# Changing an antibody Fv against FlaF

The target was the flagellar biosynthesis regulatory protein FlaF from a Rhodospirillaceae bacterium. The site was a largely helical surface with both hydrophobic and polar side chains.

Target sequence: MTPVQGYNKANFVTSSERQLEAQALTHVALLMNQALIANDRDALVGMVTLNNRLWLFFYSQIESKQVILPPDVEKNIVNLVAYIMKVAPMAFSGDVNTIRSLVSINHHIAAGLSEGPADDARPSESATLSVGLSA

Starting Fv: VH: QVQLKQSGPGLVAPSQSLSITCTVSGFSLRFNFISWVRQPPGKGLEWLGVIWAEDYGLYNSALKSRLTISKDNSKSQVFLKMNSLQSEDTARYYCASHNSFFGGMDYWGQGTSVTVSA VL: DVLMTQSPLSLPVSLGDQASISCRSSQSLLFFNGNNFLEWYLQKPGQSPKLLIYKASNRFSGVPNRFSGSGSGTDFTLKISRVEAEDLGVYYCFQDLHMPPTFGGGTKLEIK

Structure prediction before any mutation:
């Protein structure tokens, strides 16, 4: 076991670090949207990059079995990550519809984290984000 | 355990092409990303690019016309290809993985020393 | 591109000394809630770079307590409270908030 993997496991359970990473979804969505409105291509590339990093981190927690989710929820999260990675070239090129889709995804997941599992449109997405690790 | 192992030629003739393979283990390459960094002898580190999808990456603008980064998720391999090599491309080339949203390049390959003979 | 300026370029020390290395960025690296996307790397002679500090002040796993990072926004400092022989090498700061990611020019920590 490498020091990095030991570090990630040791920090997995801190609720303040989980909350910080969960809050990042809303902030990255805001910055992507602001960059889109301002026509700021450098900012847009940077914020889409941060969004990709955040979602890849969430996926790594599922893949490493540090998070056990209901099968339907896990499949939905994996599909979202796959979508985000697949559309990355269009997002980096500044495609408006793609950027708005990424913003919407982040807002829906963040809303589930803030209000709990009252949203029946996206069951249990908040569970994945609440167990995400800060590293 | 996470490892990045590099392979590729060490001596390259001018105007030829460089190809380096970075083989990863200990994590899934499918939804992780790898950056490439080089270091000319006695000089500092230069970021070359990052790979997001199997045939899509972002590149250092100075090298963009000559540089291609790609990956094969099923083989857990990332590839660096660079054309039209010149003596200034003599350097040690590293691949490195990113571990989290707030973290940096936590795992590095051993590096591949590339000499472009004059 | 974000310019990362390190000082000094060379830092001769005696073993046991304190060392302080400065890094300044041309744009703010502050994200939200006080988090800065600033990392420090050490490259010992003949080795690959190794991550020391992330988020400006968080030590990477296995990094001794004598290393500490501080700063926010555009000004950052790496301190070594008591330099040991294994600390010798070149230190690089690095930002990856703004694309493209960029390294500082390096600071060589060496024996007087």
């Amino acid at each position: 076991m490498t020091p990095v993997q030991g570090y990630n496991k040791a920090n997995f359970v801190t609720s303040s670090e989980r909350q910080l990473e969960a809050q990042a979804l809303t902030h990255v969505a805001l910055l992507m949207n602001q960059a889109l409105i301002a026509n700021d291509r450098d900012a847009l590339v940077g914020m889409v990059t941060l969004n990709n990093r955040l979602w890849l981190f969430f996926y790594s927690q599922i893949e490493s079995k540090q998070v056990i989710l209901p099968p339907d929820v896990e499949k939905n999260i994996v599909n979202l990550v796959a979508y985000i990675m697949k559309v990355a070239p269009m997002a980096f090129s500044g495609d408006v519809n793609t950027i708005r889709s990424l913003v919407s995804i982040n807002h829906h997941i963040a809303a589930g984290l803030s209000e709990g599992p009252a949203d029946d449109a996206r069951p249990s997405e908040s569970a994945t984000l609440s167990v995400g690790l800060s590293a | 355990q996470v490892q990045l192992k590099q392979s590729g030629p060490g001596l390259v003739a001018p105007s030829q092409s460089l190809s380096i393979t970075c083989t990863v283990s200990g994590f899934s390459l499918r939804f992780n990303f790898i950056s490439w960094v080089r270091q000319p002898p006695g000089k500092g580190l230069e970021w070359l690019g990052v790979i997001w999808a199997e045939d899509y990456g972002l590149y250092n603008s100075a090298l963009k016309s000559r540089l291609t980064i790609s990956k094969d998720n099923s083989k857990s391999q990332v590839f660096l290809k660079m054309n039209s090599l010149q003596s200034e491309d003599t350097a040690r080339y590293y691949c490195a993985s990113h571990n989290s949203f707030f973290g940096g390049m936590d795992y590095w390959g051993q590096g591949t020393s590339v000499t472009v003979s004059a | 591109d974000v310019l990362m300026t390190q000082s000094p370029l060379s830092l001769p020390v005696s073993l046991g000394d304190q060392a302080s290395i400065s890094c300044r960025s041309s744009q703010s690296l502050l994200f939200f809630n006080g988090n800065n996307f600033l990392e420090w790397y050490l490259q010992k002679p003949g080795q690959s770079p190794k991550l020391l500090i992330y988020k400006a002040s968080n030590r990477f796993s296995g990094v001794p307590n004598r290393f500490s990072g501080s700063g926010s926004g555009t000004d950052f400092t790496l301190k070594i409270s008591r330099v040991e022989a294994e600390d010798l090498g070149v230190y690089y700061c690095f930002q990856d908030l703004h694309m493209p990611p960029t390294f500082g020019g390096g600071t060589k920590l060496e024996i007087k």

The structures and outcomes described here were all computed predictions, and none was tested experimentally. Numbering runs sequentially along each chain, and binder residues are marked VH or VL.

In the starting model, VL CDR1 lay around target His27, while VH CDR2 reached target Pro89 and Phe92. Both CDR3 loops met target Leu50 and Arg53, and VL Asp96 formed a salt bridge with that arginine. Each mutant was made from the current lead and compared with it.

## VH R30H/D106L with VL S61F

This triple mutant was assessed against the starting Fv, and its predicted binding was far worse. None of the original residues had steadily contacted FlaF, yet the mutant could not be placed reliably on it. The contacts did not explain the loss.

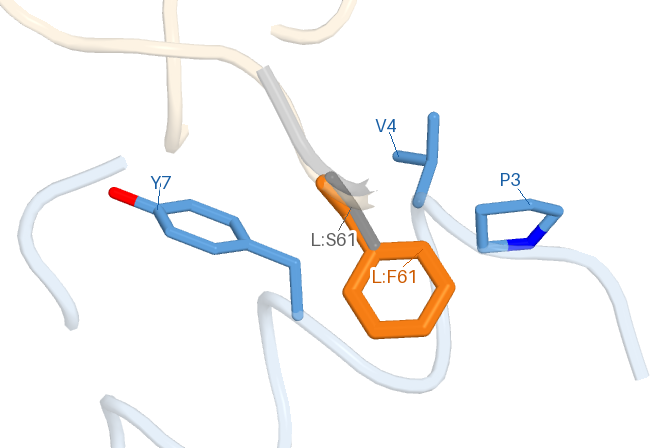
VL S61F is overlaid on the earlier pose near target Pro3, Val4 and Tyr7, with the old side chain gray, the new one orange and target residues blue. Only one of the repeated predictions is pictured each time, with dashes for its possible hydrogen bonds; a bond that most other predictions lack is treated as absent in the text.

## VH H98E

Here VH H98E sharply lowered predicted binding. VH His98 had no steady target partner, and glutamate left the binding mode uncertain. A negative charge at the base of CDR3 may have disturbed the loop's shape.

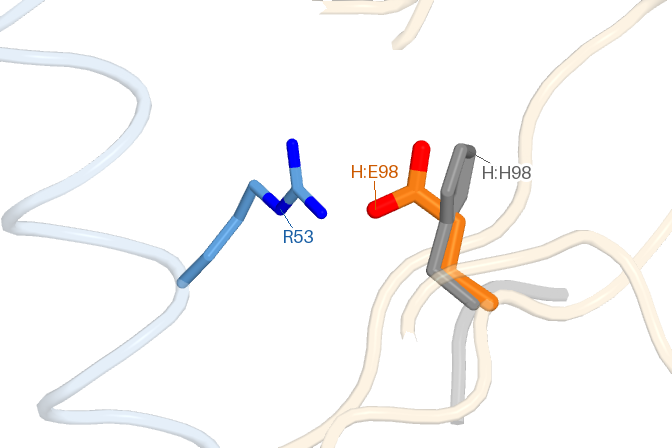
VH H98E is shown on the earlier pose with target Arg53.

## VL L97F

The sequence containing VL L97F was predicted to bind more tightly and became the current lead. Both leucine and phenylalanine rested against target Leu50, while VL Phe31 lost its contacts with target Leu31 and Leu50. The broader ring may have covered this hydrophobic patch better.

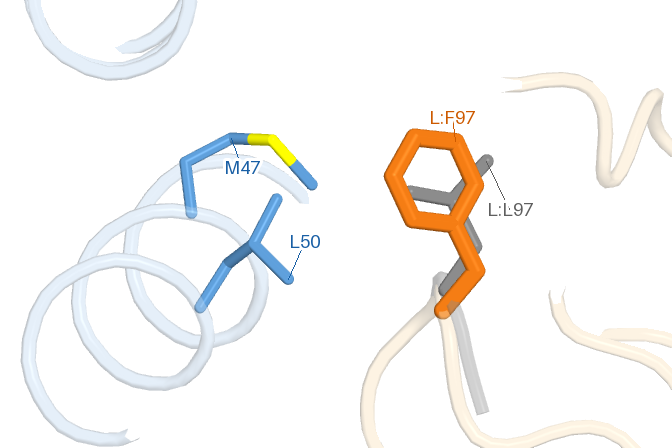
VL L97F appears beside target Met47 and Leu50.

## VH H98E on the VL Phe97 background

When VH H98E was assessed in the new lead, the computed verdict was strongly detrimental. Once again, replacing a histidine with no lasting target contact left no dependable pose, suggesting an indirect structural role.

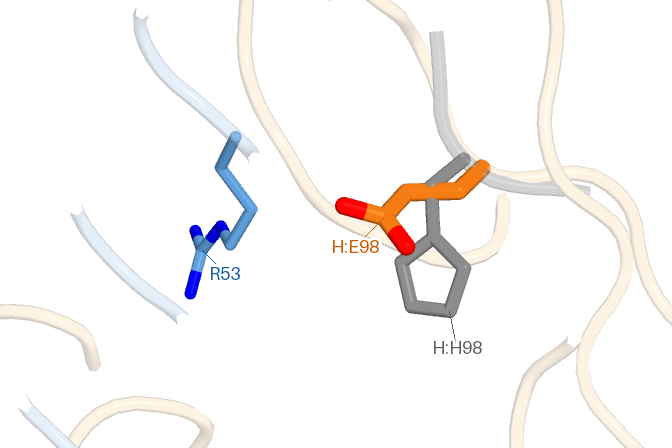
VH H98E is superimposed on the earlier pose near target Arg53.

## VL P101Y

The model indicated that VL P101Y strengthened the interface, and the change was kept. Proline had made no steady contact, whereas tyrosine hydrogen-bonded to target Arg53. The pose also shifted: VL Phe31 regained target Leu31 and Leu50, and VL Phe97 reached target Leu31. The gain could have come from the new bond, the repacking or both.

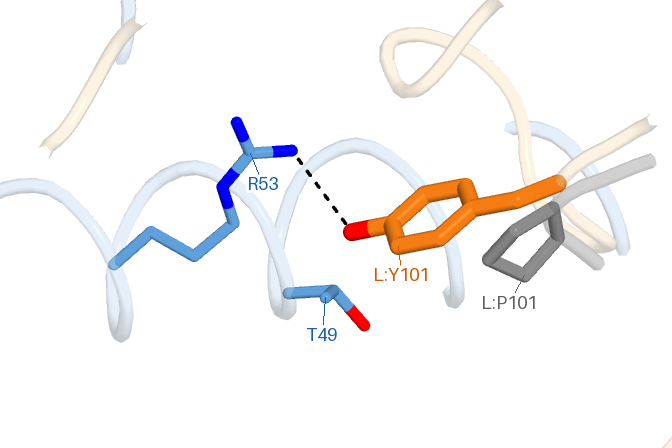
VL P101Y is drawn with target Thr49 and Arg53.

## VH F33E/Y56F with VL M99F

Compared with the current lead, this mutant was predicted to bind far worse. VH Phe33 had lain against target Arg53, VH Tyr56 against target Pro89 and Phe92, and VL Met99 against target Val45 and Gly46. No reliable complex emerged afterwards. Although glutamate can pair with arginine, it would have sacrificed aromatic packing, and a rigid ring may have fitted less easily than methionine. The individual effects were not separated.

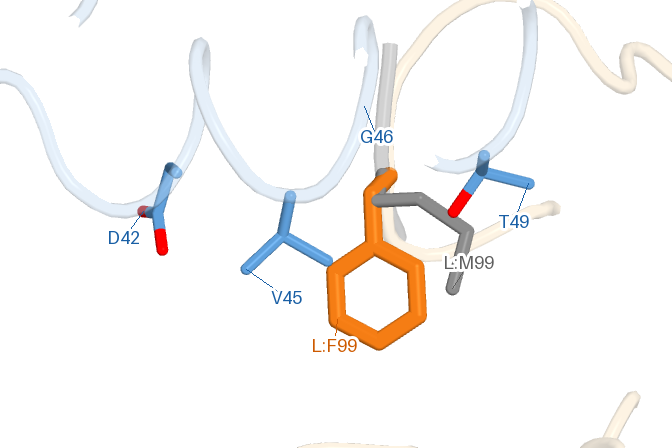
VL M99F is shown with target Asp42, Val45, Gly46 and Thr49.

## VL S61F

On its own, VL S61F greatly lowered expected binding. The serine had no persistent target contact, and the mutant had no well-defined pose, so the contacts offered no explanation. This change may also have contributed to the first mutant's loss.

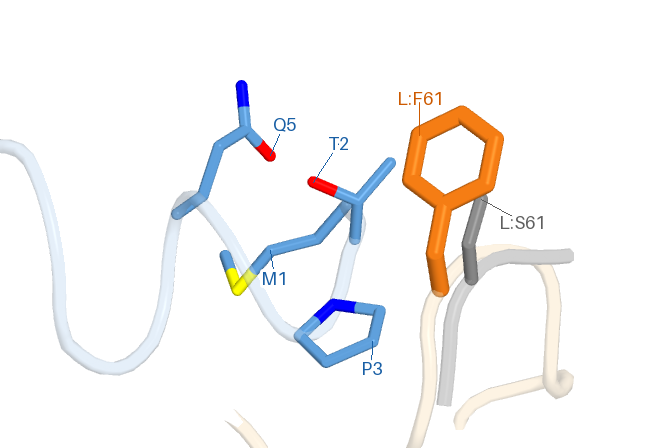
VL S61F is laid onto the earlier pose beside target Met1, Thr2, Pro3 and Gln5.

## VL F31I/D96N/Y101V

The sequence containing VL F31I/D96N/Y101V was predicted to bind much more loosely, and its placement was uncertain. VL Phe31 had covered target His27, Val28, Leu31 and Leu50, while VL Asp96 and Tyr101 had both held target Arg53. Asparagine lacks the charge for a salt bridge and valine's side chain cannot hydrogen-bond, so poorer engagement of the arginine was a plausible, though unisolated, cause.

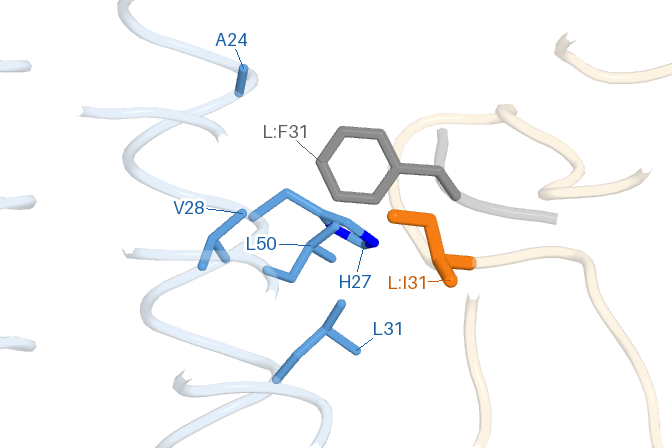
VL F31I is overlaid on the earlier pose with target Ala24, His27, Val28, Leu31 and Leu50.

## VH F31L with VL F32M/F37T

The computed verdict on this mutant was severely detrimental. VH Phe31 had touched target Leu56, Tyr59 and Val81. VL Phe32 had lain along the target helix from Leu20 to His27, and VL Phe37 against target Leu50 and Arg53. With all three rings replaced, no convincing pose remained, perhaps because too much packing surface disappeared at once.

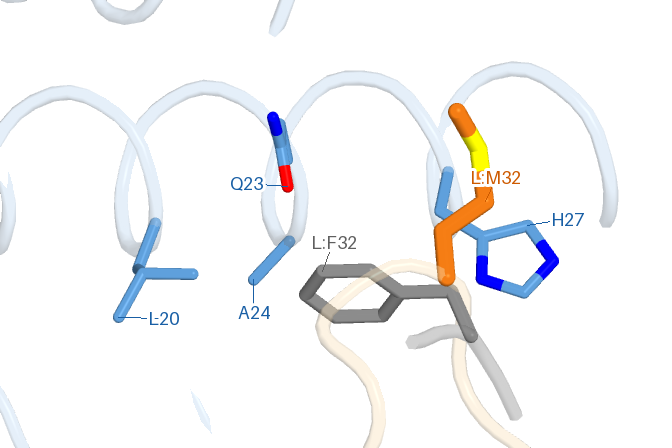
VL F32M appears with target Leu20, Gln23, Ala24 and His27.

## VL Y101F

According to the model, VL Y101F greatly weakened the interface. Phenylalanine kept the ring but lacked the hydroxyl available to bond with target Arg53, and the pose became unreliable. This suggested that the hydroxyl mattered, although its absence was an incomplete explanation, since proline here had supported a pose.

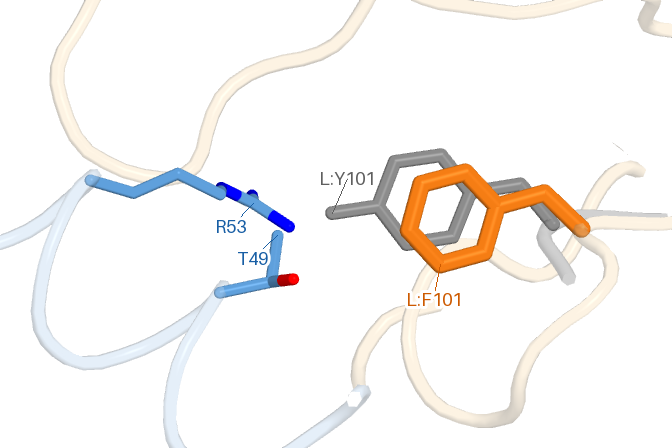
VL Y101F is placed on the earlier pose near target Thr49 and Arg53.

## VH F31V/E54N/S100P

Against the current lead, this mutant's computed binding was judged far worse. The Fv adopted a different pose. VH Val31 only grazed target Pro89, where phenylalanine had engaged target Leu56, Tyr59 and Val81. VH Asn54 brushed target Leu56 and Met85, whereas glutamate had lacked a steady partner. VH Pro100 met target Pro89, replacing serine's faint contact with target Phe57. These new contacts apparently made a poor substitute for the old arrangement.

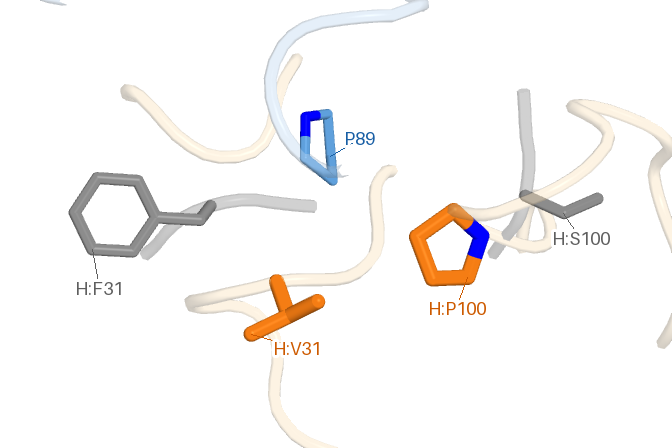
VH F31V/S100P is shown near target Pro89, with the old binder laid onto the new pose.

## VH W52Q

Here VH W52Q raised predicted binding and was carried forward. Tryptophan had spread across target Thr49, Asn52, Arg53, Leu56 and Phe92, whereas glutamine hydrogen-bonded to target Asn52. A smaller amide probably suited this partly polar spot better than a bulky ring.

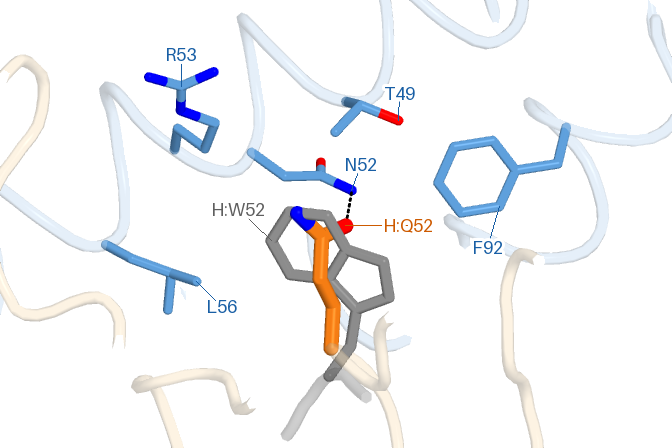
VH W52Q is drawn among target Thr49, Asn52, Arg53, Leu56 and Phe92.

## VL Y101N

The sequence containing VL Y101N was expected to bind more loosely. The hydrogen bond to target Arg53 vanished, as did the contacts of VL Phe31 with target Leu50 and VL Phe97 with target Met47. Asparagine was polar but presumably too short to stand in for tyrosine.

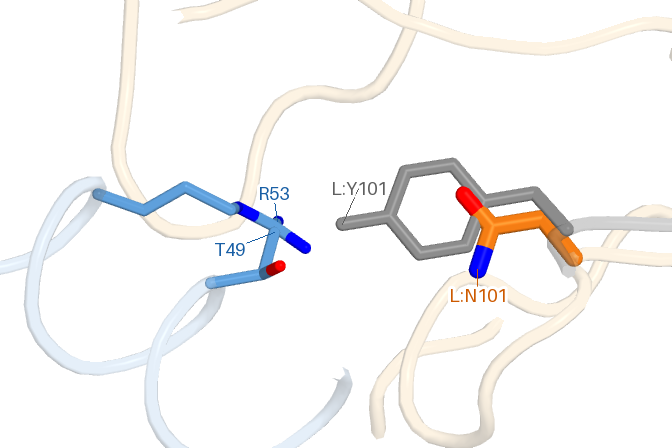
VL Y101N appears beside target Thr49 and Arg53.

## VH Y56L with VL F31L/N33Y

The modelled verdict on this mutant was beneficial, and it became the current lead. VH Leu56 kept tyrosine's contacts with target Pro89 and Phe92 and added target Ala88. VL Leu31 retained target His27 and Val28, trading target Leu31 and Leu50 for Ala24. VL Asn33 had skimmed target Leu20, but its replacement found no steady partner, and VL Phe97 lost target Met47. The leucines may have fitted these helical surfaces more closely, but no single change could be credited.

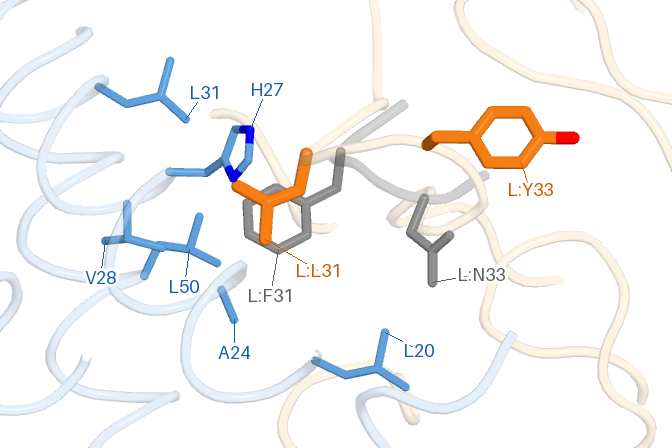
VL F31L/N33Y is shown with target Leu20, Ala24, His27, Val28, Leu31 and Leu50.

## VH F101A

The model indicated that VH F101A weakened the interface. Alanine preserved the backbone hydrogen bond to target Arg53 and still touched target Leu54 and Phe57, but no longer reached target Leu50 or Leu133. VH Phe102 and VL Lys55 also lost target Leu133, and VH Glu54 lost target Met85. New contacts elsewhere, including VH Phe102 with target Leu54, apparently did not compensate for the missing ring.

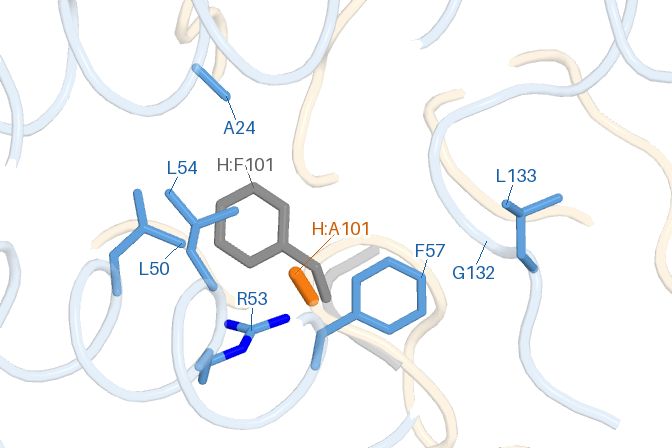
VH F101A is drawn with target residues including Leu50, Arg53, Leu54, Phe57 and Leu133.

## The final design

The best design carried VH W52Q/Y56L and VL F31L/N33Y/L97F/P101Y. Its interface was confidently modelled, and its predicted binding was far better than that of the starting Fv.

Final Fv: VH: QVQLKQSGPGLVAPSQSLSITCTVSGFSLRFNFISWVRQPPGKGLEWLGVIQAEDLGLYNSALKSRLTISKDNSKSQVFLKMNSLQSEDTARYYCASHNSFFGGMDYWGQGTSVTVSA VL: DVLMTQSPLSLPVSLGDQASISCRSSQSLLLFYGNNFLEWYLQKPGQSPKLLIYKASNRFSGVPNRFSGSGSGTDFTLKISRVEAEDLGVYYCFQDFHMPYTFGGGTKLEIK

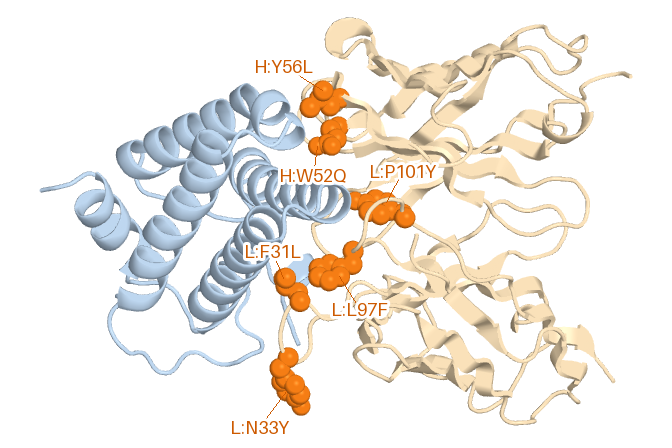
The whole final complex is shown with the target pale blue, the binder pale orange and the side chains that differ from the start as orange spheres.

## What FlaF wanted from a binder

The predictions favored polar partners for target Arg53 within a hydrophobic surround. VL Asp96 supplied the charge, and VL 101 did best with tyrosine, probably for its combination of reach and hydrogen bonding. Beside target Leu50, phenylalanine outperformed leucine at VL 97 and alanine at VH 101.

Further out, the predictions favored glutamine at VH 52, facing target Thr49 and Asn52. Leucines at VH 56 and VL 31 were favored as part of a combined change. The phenylalanines at VH 31, VH 33, VL 32 and VL 37 seemed worth keeping, although they, like VL Asp96, were replaced only in combinations.

The predictions argued against stripping several of these rings together or removing the arginine's polar partners. They also disfavored glutamate at VH 98 and phenylalanine at VL 61, so a position without a steady target contact was not necessarily free to change.